Side-chain replacements in a minibinder against an Actinomycetes nucleotidyltransferase

An aspartate in a loop of the target, a nucleotidyltransferase from Actinomycetes, stood out at the binding site, where several arginines of a 78-residue helical minibinder converged on it. All structures and binding outcomes described here were computed, and none was measured.

Target sequence: MPESQIRRVPHDLSSTNPELVVRAAAPTLIQLAEERGFTRLAVFSSVARHQARIDSDVDLLVEAPPGTGIRELLALQELFSTVMGRPVDLVTYGGLKPCLDDVRGEAVLL

Starting binder: MTEEEEEELEEFFDYLLPRMEDRVRRRLRNGESKADAASDRLFRFFLQFESFSGFTPSNLPPGLKRFLERFFDFIRSQ

Predicted structure:
């Protein structure tokens, strides 16, 4: 079955720089989040600092709607990990303590 | 704390523990020390746990102690 130009997506996302993968996946990640009532999706840590290596973790921040439970958060994290082809660490803005203001300051909205 | 909340936390711990172990193994393969890999993973765990659960260190559920013992047993075995 011949592959057309339409299928230019990398076959092994885990071997692609995670900053590039995040940029390519951002519309999909945003859509998945918004469908579930989550907003303000952002990256932080190494991807936000443009210091990500092939083996860097992907760290995402999100605003959870009121009443969101652990099951919903884990389900979204797994979905993001599937889309990204690598583990994703999901954190909520409401869970950040004031001593972690650096995390908020470095966050880049997608 | 309700029985449903306890069950939800147990699901969270059971979901996380093998993933935390895998992340530590990867960091050890990359040459990081056992102490550094464990510390990084625990920092991220507490960031997520507090973010997801709303619990604070002052009133920790019983399941958390067992979970941490399992994680430290894993670390010692490496």
């Amino acid at each position: 079955m011949p592959e057309s130009q339409i299928r230019r997506v990398p076959h092994d996302l885990s071997s692609t720089n995670p900053e590039l993968v995040v940029r390519a996946a951002a519309p999909t990640l945003i859509q998945l989040a918004e469908e579930r009532g989550f907003t303000r999706l952002a990256v932080f840590s190494s991807v936000a600092r443009h210091q990500a290596r092939i083996d860097s973790d992907v760290d995402l921040l999100v605003e959870a709607p009121p009443g969101t439970g652990i099951r919903e958060l884990l389900a979204l994290q797994e979905l993001f990990s599937t889309v990204m082809g690598r583990p994703v660490d999901l954190v909520t803005y409401g869970g950040l303590k004031p001593c972690l203001d650096d995390v908020r300051g470095e966050a880049v909205l997608l | 704390m309700t029985e449903e909340e306890e069950e939800e936390l147990e699901e969270f711990f059971d979901y996380l523990l093998p993933r935390m172990e895998d992340r530590v193994r990867r960091r050890l393969r990359n040459g990081e020390s056992k102490a550094d890999a464990a510390s990084d993973r625990l920092f991220r765990f507490f960031l997520q746990f507090e973010s997801f659960s709303g619990f604070t260190p002052s009133n920790l559920p019983p399941g958390l102690k067992r979970f941490l013992e399992r994680f430290f047993d894993f670390i010692r075995s490496q």

That aspartate, D57, formed an acidic patch with target D55, D59 and D89. The site continued along a strand (L90 to T92) to a helix bearing nonpolar I70, L73 and L74 and charged R71 and E78. The binder covered it with helices 1 and 2. Each round altered the baseline, meaning the best design so far, and every replacement was in the binder.

Round 1. Here E8V, Y15F and F52M lowered predicted binding sharply. In helix 1, E8 had paired with target R71 and hydrogen-bonded to the nearby backbone, while Y15 had hydrogen-bonded to target E78. In helix 2, F52 had rested against target L73, L74 and L90. The variant could not be placed reliably, perhaps because it shed polar groups and an aromatic ring together.

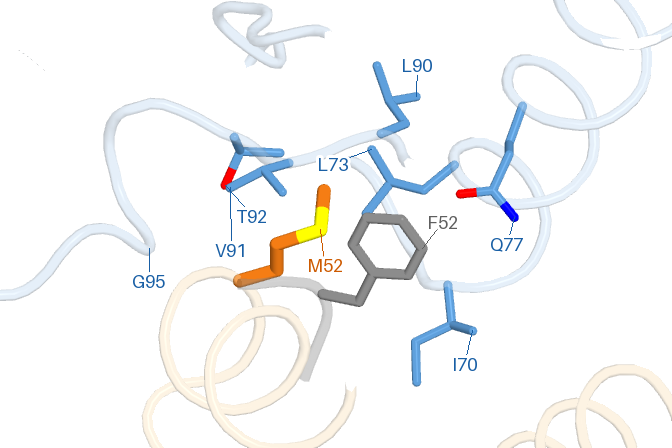
F52M overlaid on the baseline pose near target L73 and L90, with the old side chain gray, the new one orange and target residues blue. These views use one predicted model apiece and draw its polar contacts as dashes; the text follows the consensus of the predictions, so the two can differ.

Round 2. Were the binder to take on E7R, E50V and F52R, the predicted result would be a large loss of binding. E7 had no lasting contact, but E50 had formed a salt bridge with target K97, which valine cannot do. Arginine at 52 would bring charge among the target's leucines, a plausible liability, although no dependable pose emerged to confirm it.

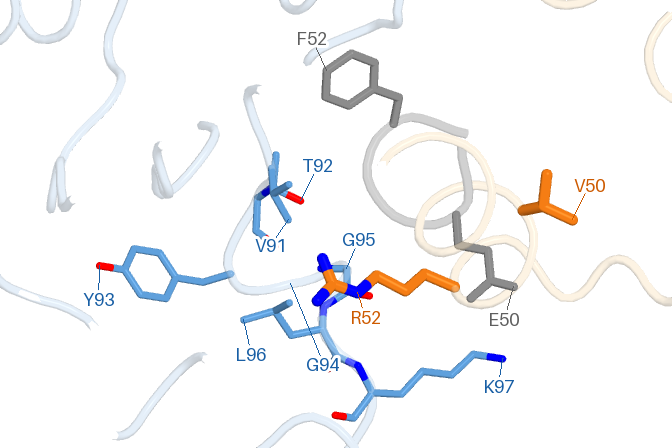
F52R and E50V overlaid on the baseline pose near target V91, T92 and K97.

Round 3. The computed effect of Q48F and S51D on binding was strongly negative. Both residues had anchored helix 2 to the target strand, Q48 by hydrogen bonds to the L90 backbone and nearby Q77, and S51 by hydrogen bonds to T92. Neither new side chain would normally donate such bonds, which may explain why the complex became uncertain.

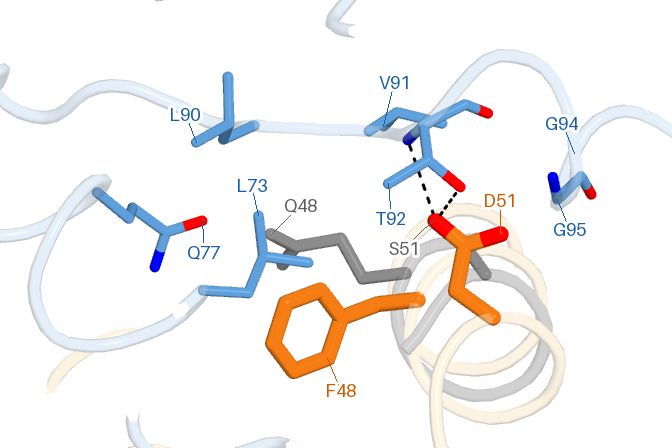
S51D and Q48F near target Q77, L90, V91 and T92.

Round 4. With E11A, R44N and S51D, the predicted affinity of the binder for the target fell steeply. E11 had paired with target R71, and R44 with target D57 and D59. Neutral, shorter side chains could not preserve those salt bridges, and aspartate again displaced the serine facing the strand. No credible pose was obtained, and the contributions could not be separated.

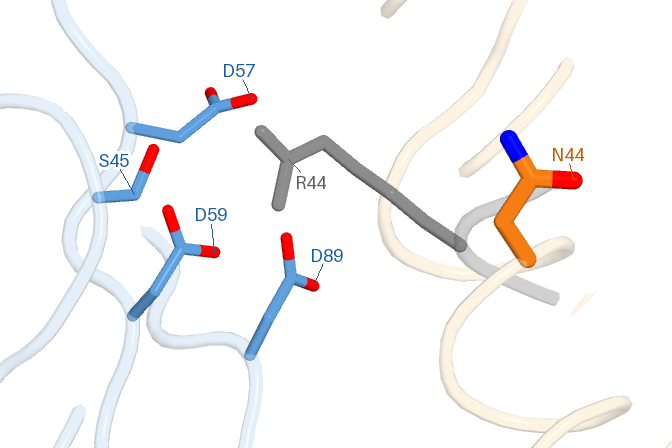
R44N overlaid on the baseline pose near target D57, D59 and D89.

Round 5. Here E8R and Y15H lowered predicted binding. Arginine at 8 would set a positive charge against target R71, the former partner of E8. Histidine offered a smaller polar ring where Y15 had met target L74 and E78. The variant's placement was unreliable, and this round alone could not apportion the loss.

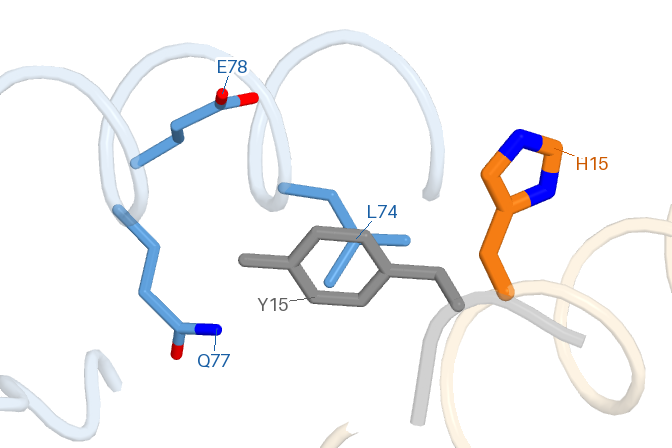
Y15H near target L74, Q77 and E78.

Round 6. Introducing R19Y, R23W and R44F resulted in a large predicted loss of binding. Binder R19 had paired with target E78, R23 with D57 and D89, and R44 with D57 and D59. Bulky neutral rings probably suited this acidic surface poorly, and no trustworthy complex was found.

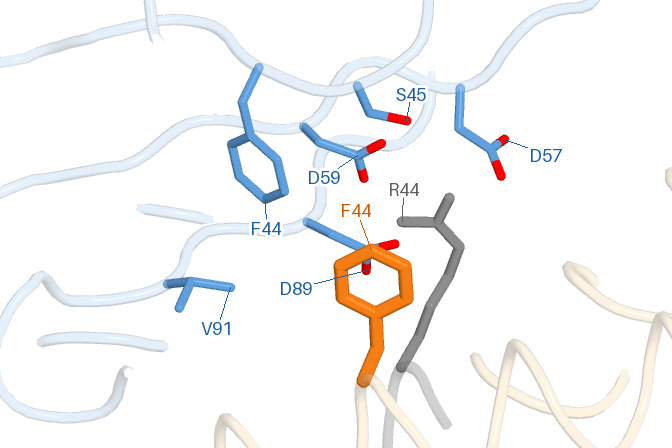
R44F near target D57, D59 and D89.

Round 7. The modelled effect of E8N and R41M on binding was negative. Asparagine lacked the charge with which E8 had engaged target R71, and methionine lacked that with which R41, in helix 2, had engaged target D57 and D89. Either loss might have contributed, but the pose was too uncertain to tell. The starting design remained the baseline.

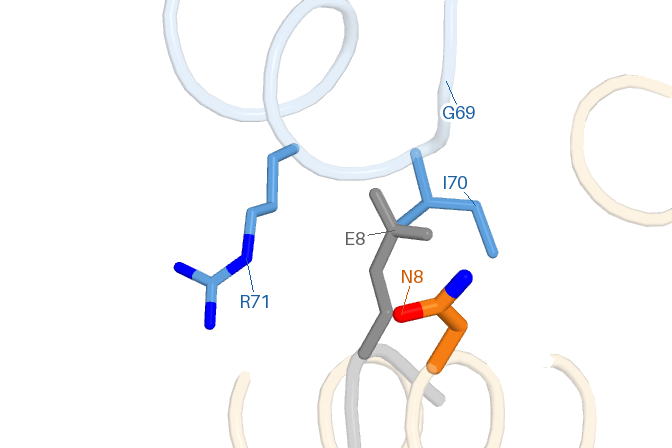
E8N near target I70 and R71.

Round 8. With L16I, A37V and F52Y, predicted affinity rose. Y52 kept the phenylalanine's contacts with target L73, L74 and L90, reached I70, and added a hydrogen bond to the L90 backbone. I16, in helix 1, only grazed target Q77, and position 37, in helix 2, stayed out of contact. Binder Y15 lost its packing against E78, and R44 its salt bridge to D57. A ring with a polar tip seemed well matched to leucines beside an accessible backbone, although tyrosine was not tested alone. All three replacements entered the baseline.

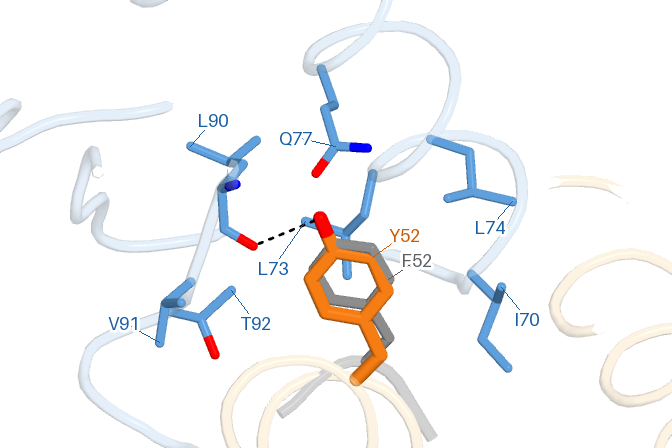
F52Y near target I70, L73, L74 and L90.

Round 9. Here F12T, R44E and P57D lowered predicted binding markedly, leaving no reliable pose. F12, in helix 1, had covered target I70 and L74, which the smaller threonine would do less well. Glutamate at 44 would face target D59 with a like charge. The binder's loop residue P57 had merely brushed target K97, so the first two replacements seemed likelier causes.

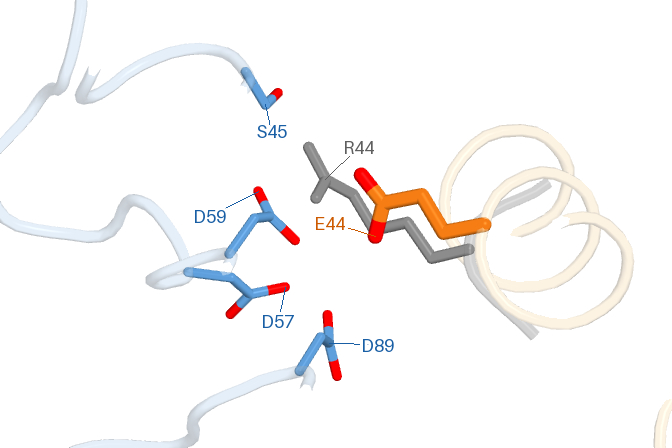
R44E overlaid on the baseline pose near target D57, D59 and D89.

Round 10. Were the binder to adopt R19L and R26N, the expected result would be a large loss of binding. These helix 1 arginines had formed salt bridges with target E78 and D57, respectively. Leucine and asparagine offered neither their reach nor their charge, a likely reason the variant could not be positioned with confidence.

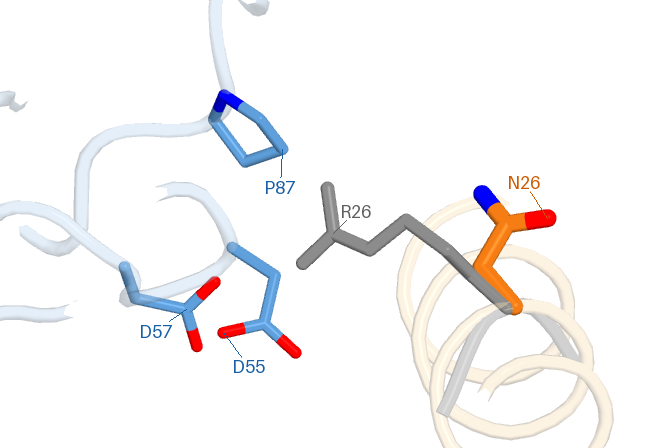
R26N overlaid on the baseline pose near target D55, D57 and P87.

Round 11. The predicted effect of Y15H and P57A on binding was positive. H15 kept the tyrosine's contact with target L74 and its hydrogen bond to E78, and restored packing against E78. A57 gave up the proline's faint contact with target K97. Binder R19 newly engaged target Q77, D89 and the V88 backbone, possibly given room by the smaller ring, while S51 lost contact with target G95. Both replacements were carried forward. The contrast with round 5 cast suspicion on E8R, though the baselines differed.

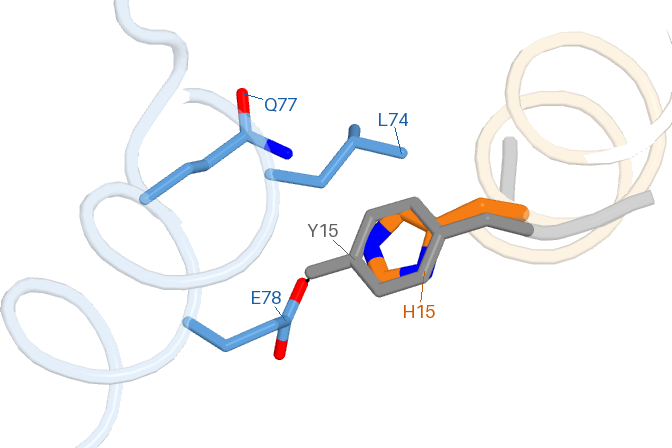
Y15H near target L74, Q77 and E78.

Round 12. With S53T and F72R, computed affinity rose. At the end of helix 2, S53 had made no persistent contact, whereas T53 lay against target I70, presumably helped by its extra methyl group. Position 72, in helix 3, was out of contact before and after, so its share was unknown. Binder Y52 lost contact with I70, and the backbone of S51 lost its hydrogen bond to target T92. Both replacements joined the baseline.

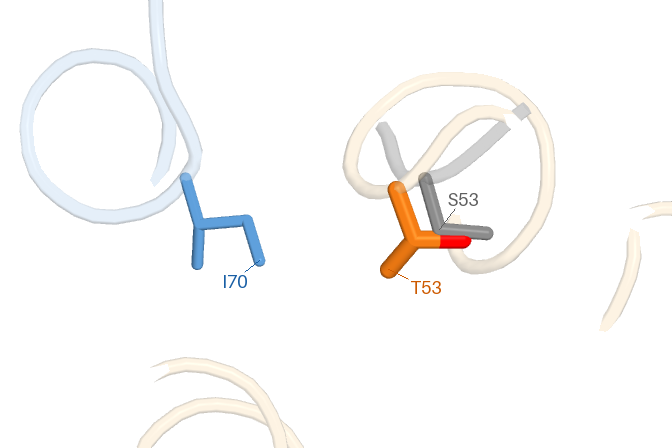
S53T beside target I70.

Round 13. Here E10I, F13L and D22E lowered predicted binding. None of these helix 1 positions engaged the target steadily, before or after. Elsewhere, binder L47 gained contact with target L100, and S51 and Y52 recovered what they had lost in round 12. The contacts therefore did not explain the decline, and the baseline was retained.

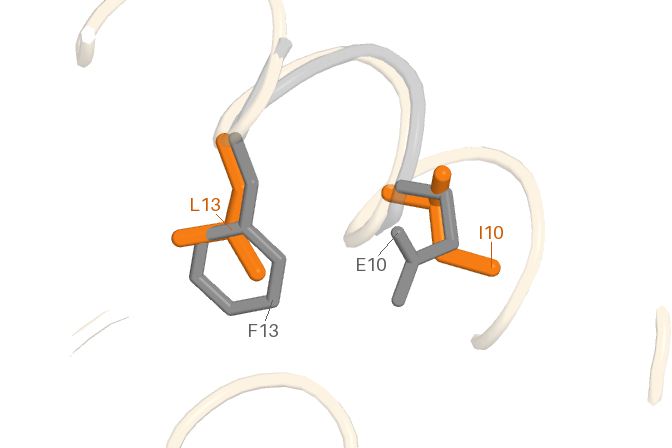
E10I and F13L, with no target residue close enough to be drawn.

Round 14. Adopting R19K and R23A resulted in a large predicted loss of binding, with no dependable pose. R19 had linked target Q77, E78, D89 and the V88 backbone, and R23 had paired with D57 and D89 while lying against P87. Lysine kept the charge but not arginine's broad hydrogen-bonding group, and alanine kept neither. Whether lysine alone would be tolerated remained open.

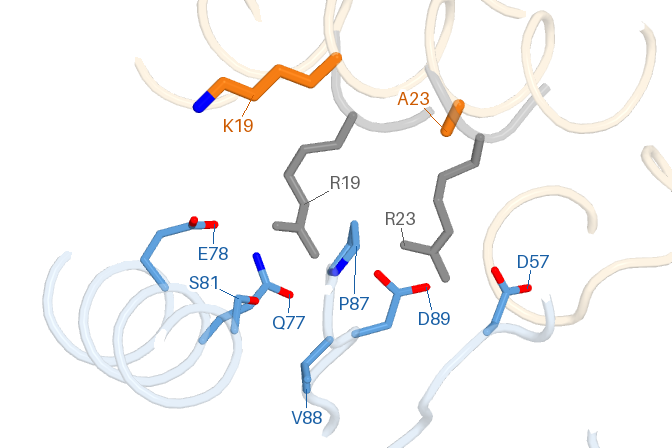
R19K and R23A overlaid on the baseline pose near target D57, E78, P87 and D89.

Round 15. The computed effect of E7R, F43Y and Y52R on binding was strongly negative. E7 had no steady partner, and F43, in helix 2, had rested on target L100. Y52 had sat among the target's leucines, hydrogen-bonding to Q77 and the L90 backbone. The complex became uncertain, as in round 2, consistent with arginine being unsuitable at 52, although both variants also carried E7R.

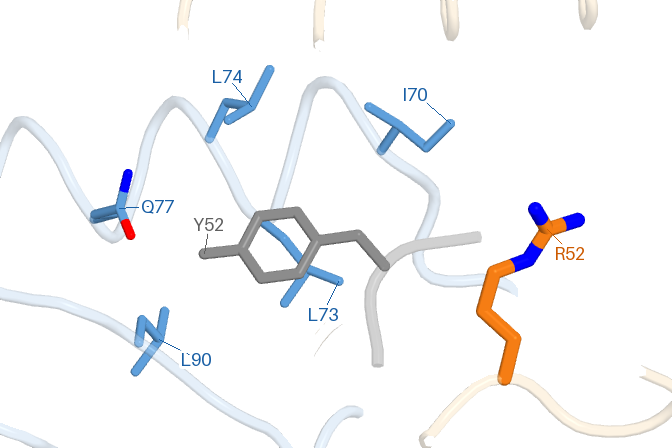
Y52R overlaid on the baseline pose near target L73, L74, Q77 and L90.

Round 16. With E11V and R70E, predicted affinity fell. E11 had packed and paired with target R71, whereas V11 made only glancing contact with R71 and L74. Binder position 70, in helix 3, remained out of contact. Binder R41 lost its salt bridges to target D57 and D89, which R26 and R44, respectively, took up, and I16 settled against target L74. These gains apparently did not offset the lost charge pairing.

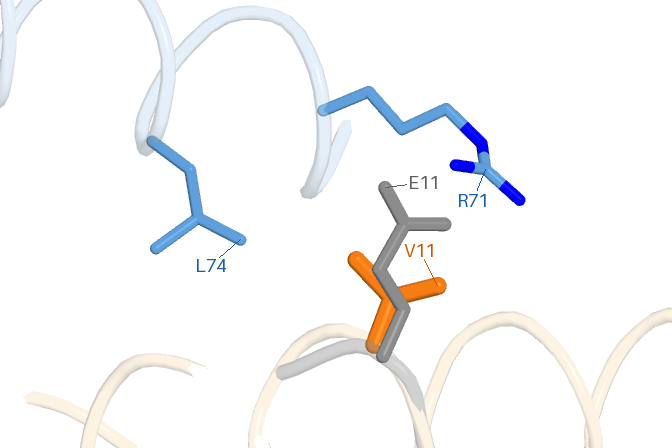
E11V near target R71 and L74.

Round 17. Here E8Y, R26K and S51T lowered predicted binding sharply, and the pose was unreliable. Tyrosine could not reproduce the salt bridge from E8 to target R71. R26 had been only marginally in touch with target D55 and D57. Threonine kept the hydroxyl with which S51 had bonded to target T92, but its methyl group may have crowded the strand.

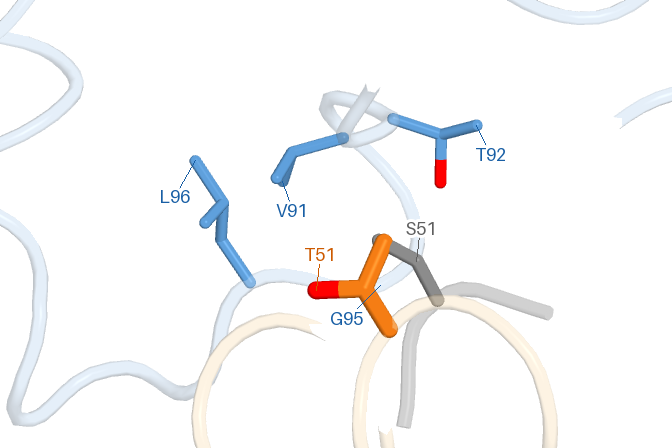
S51T near target V91, T92 and G95.

The best design was that of round 12, carrying Y15H, L16I, A37V, F52Y, S53T, P57A and F72R. Its interface was modelled with confidence, and it was predicted to bind far better than the starting design.

Final binder: MTEEEEEELEEFFDHILPRMEDRVRRRLRNGESKADVASDRLFRFFLQFESYTGFTASNLPPGLKRFLERFRDFIRSQ

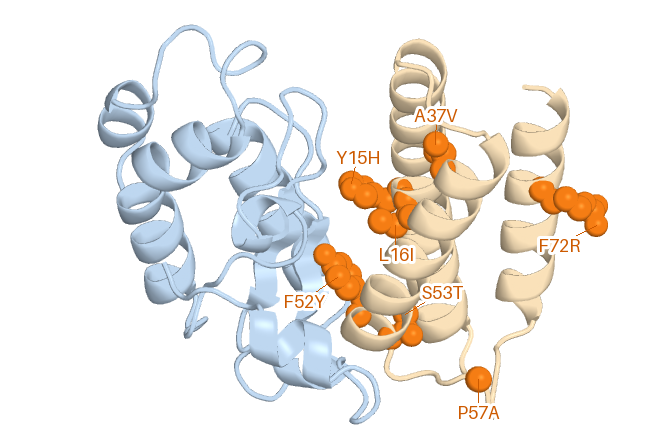
The whole final complex, with the target pale blue, the binder pale orange and side chains that differ from the start as orange spheres.

Because replacements were always made in groups, preferences at single positions remained inferences. The predictions favored a binder that met the target's D57, D59, E78 and D89 with arginines at 19, 23, 41 and 44, supported by R27, and met target R71 with glutamates at 8 and 11. Against the target's nonpolar helix face they favored phenylalanine at 12, a polar ring such as histidine at 15, tyrosine at 52 and threonine at 53. Along the target strand they favored hydrogen-bond donors, with glutamine at 48 and a small serine at 51. They argued against neutralizing or reversing the paired charges, placing arginine among the target's leucines, or enlarging or charging position 51.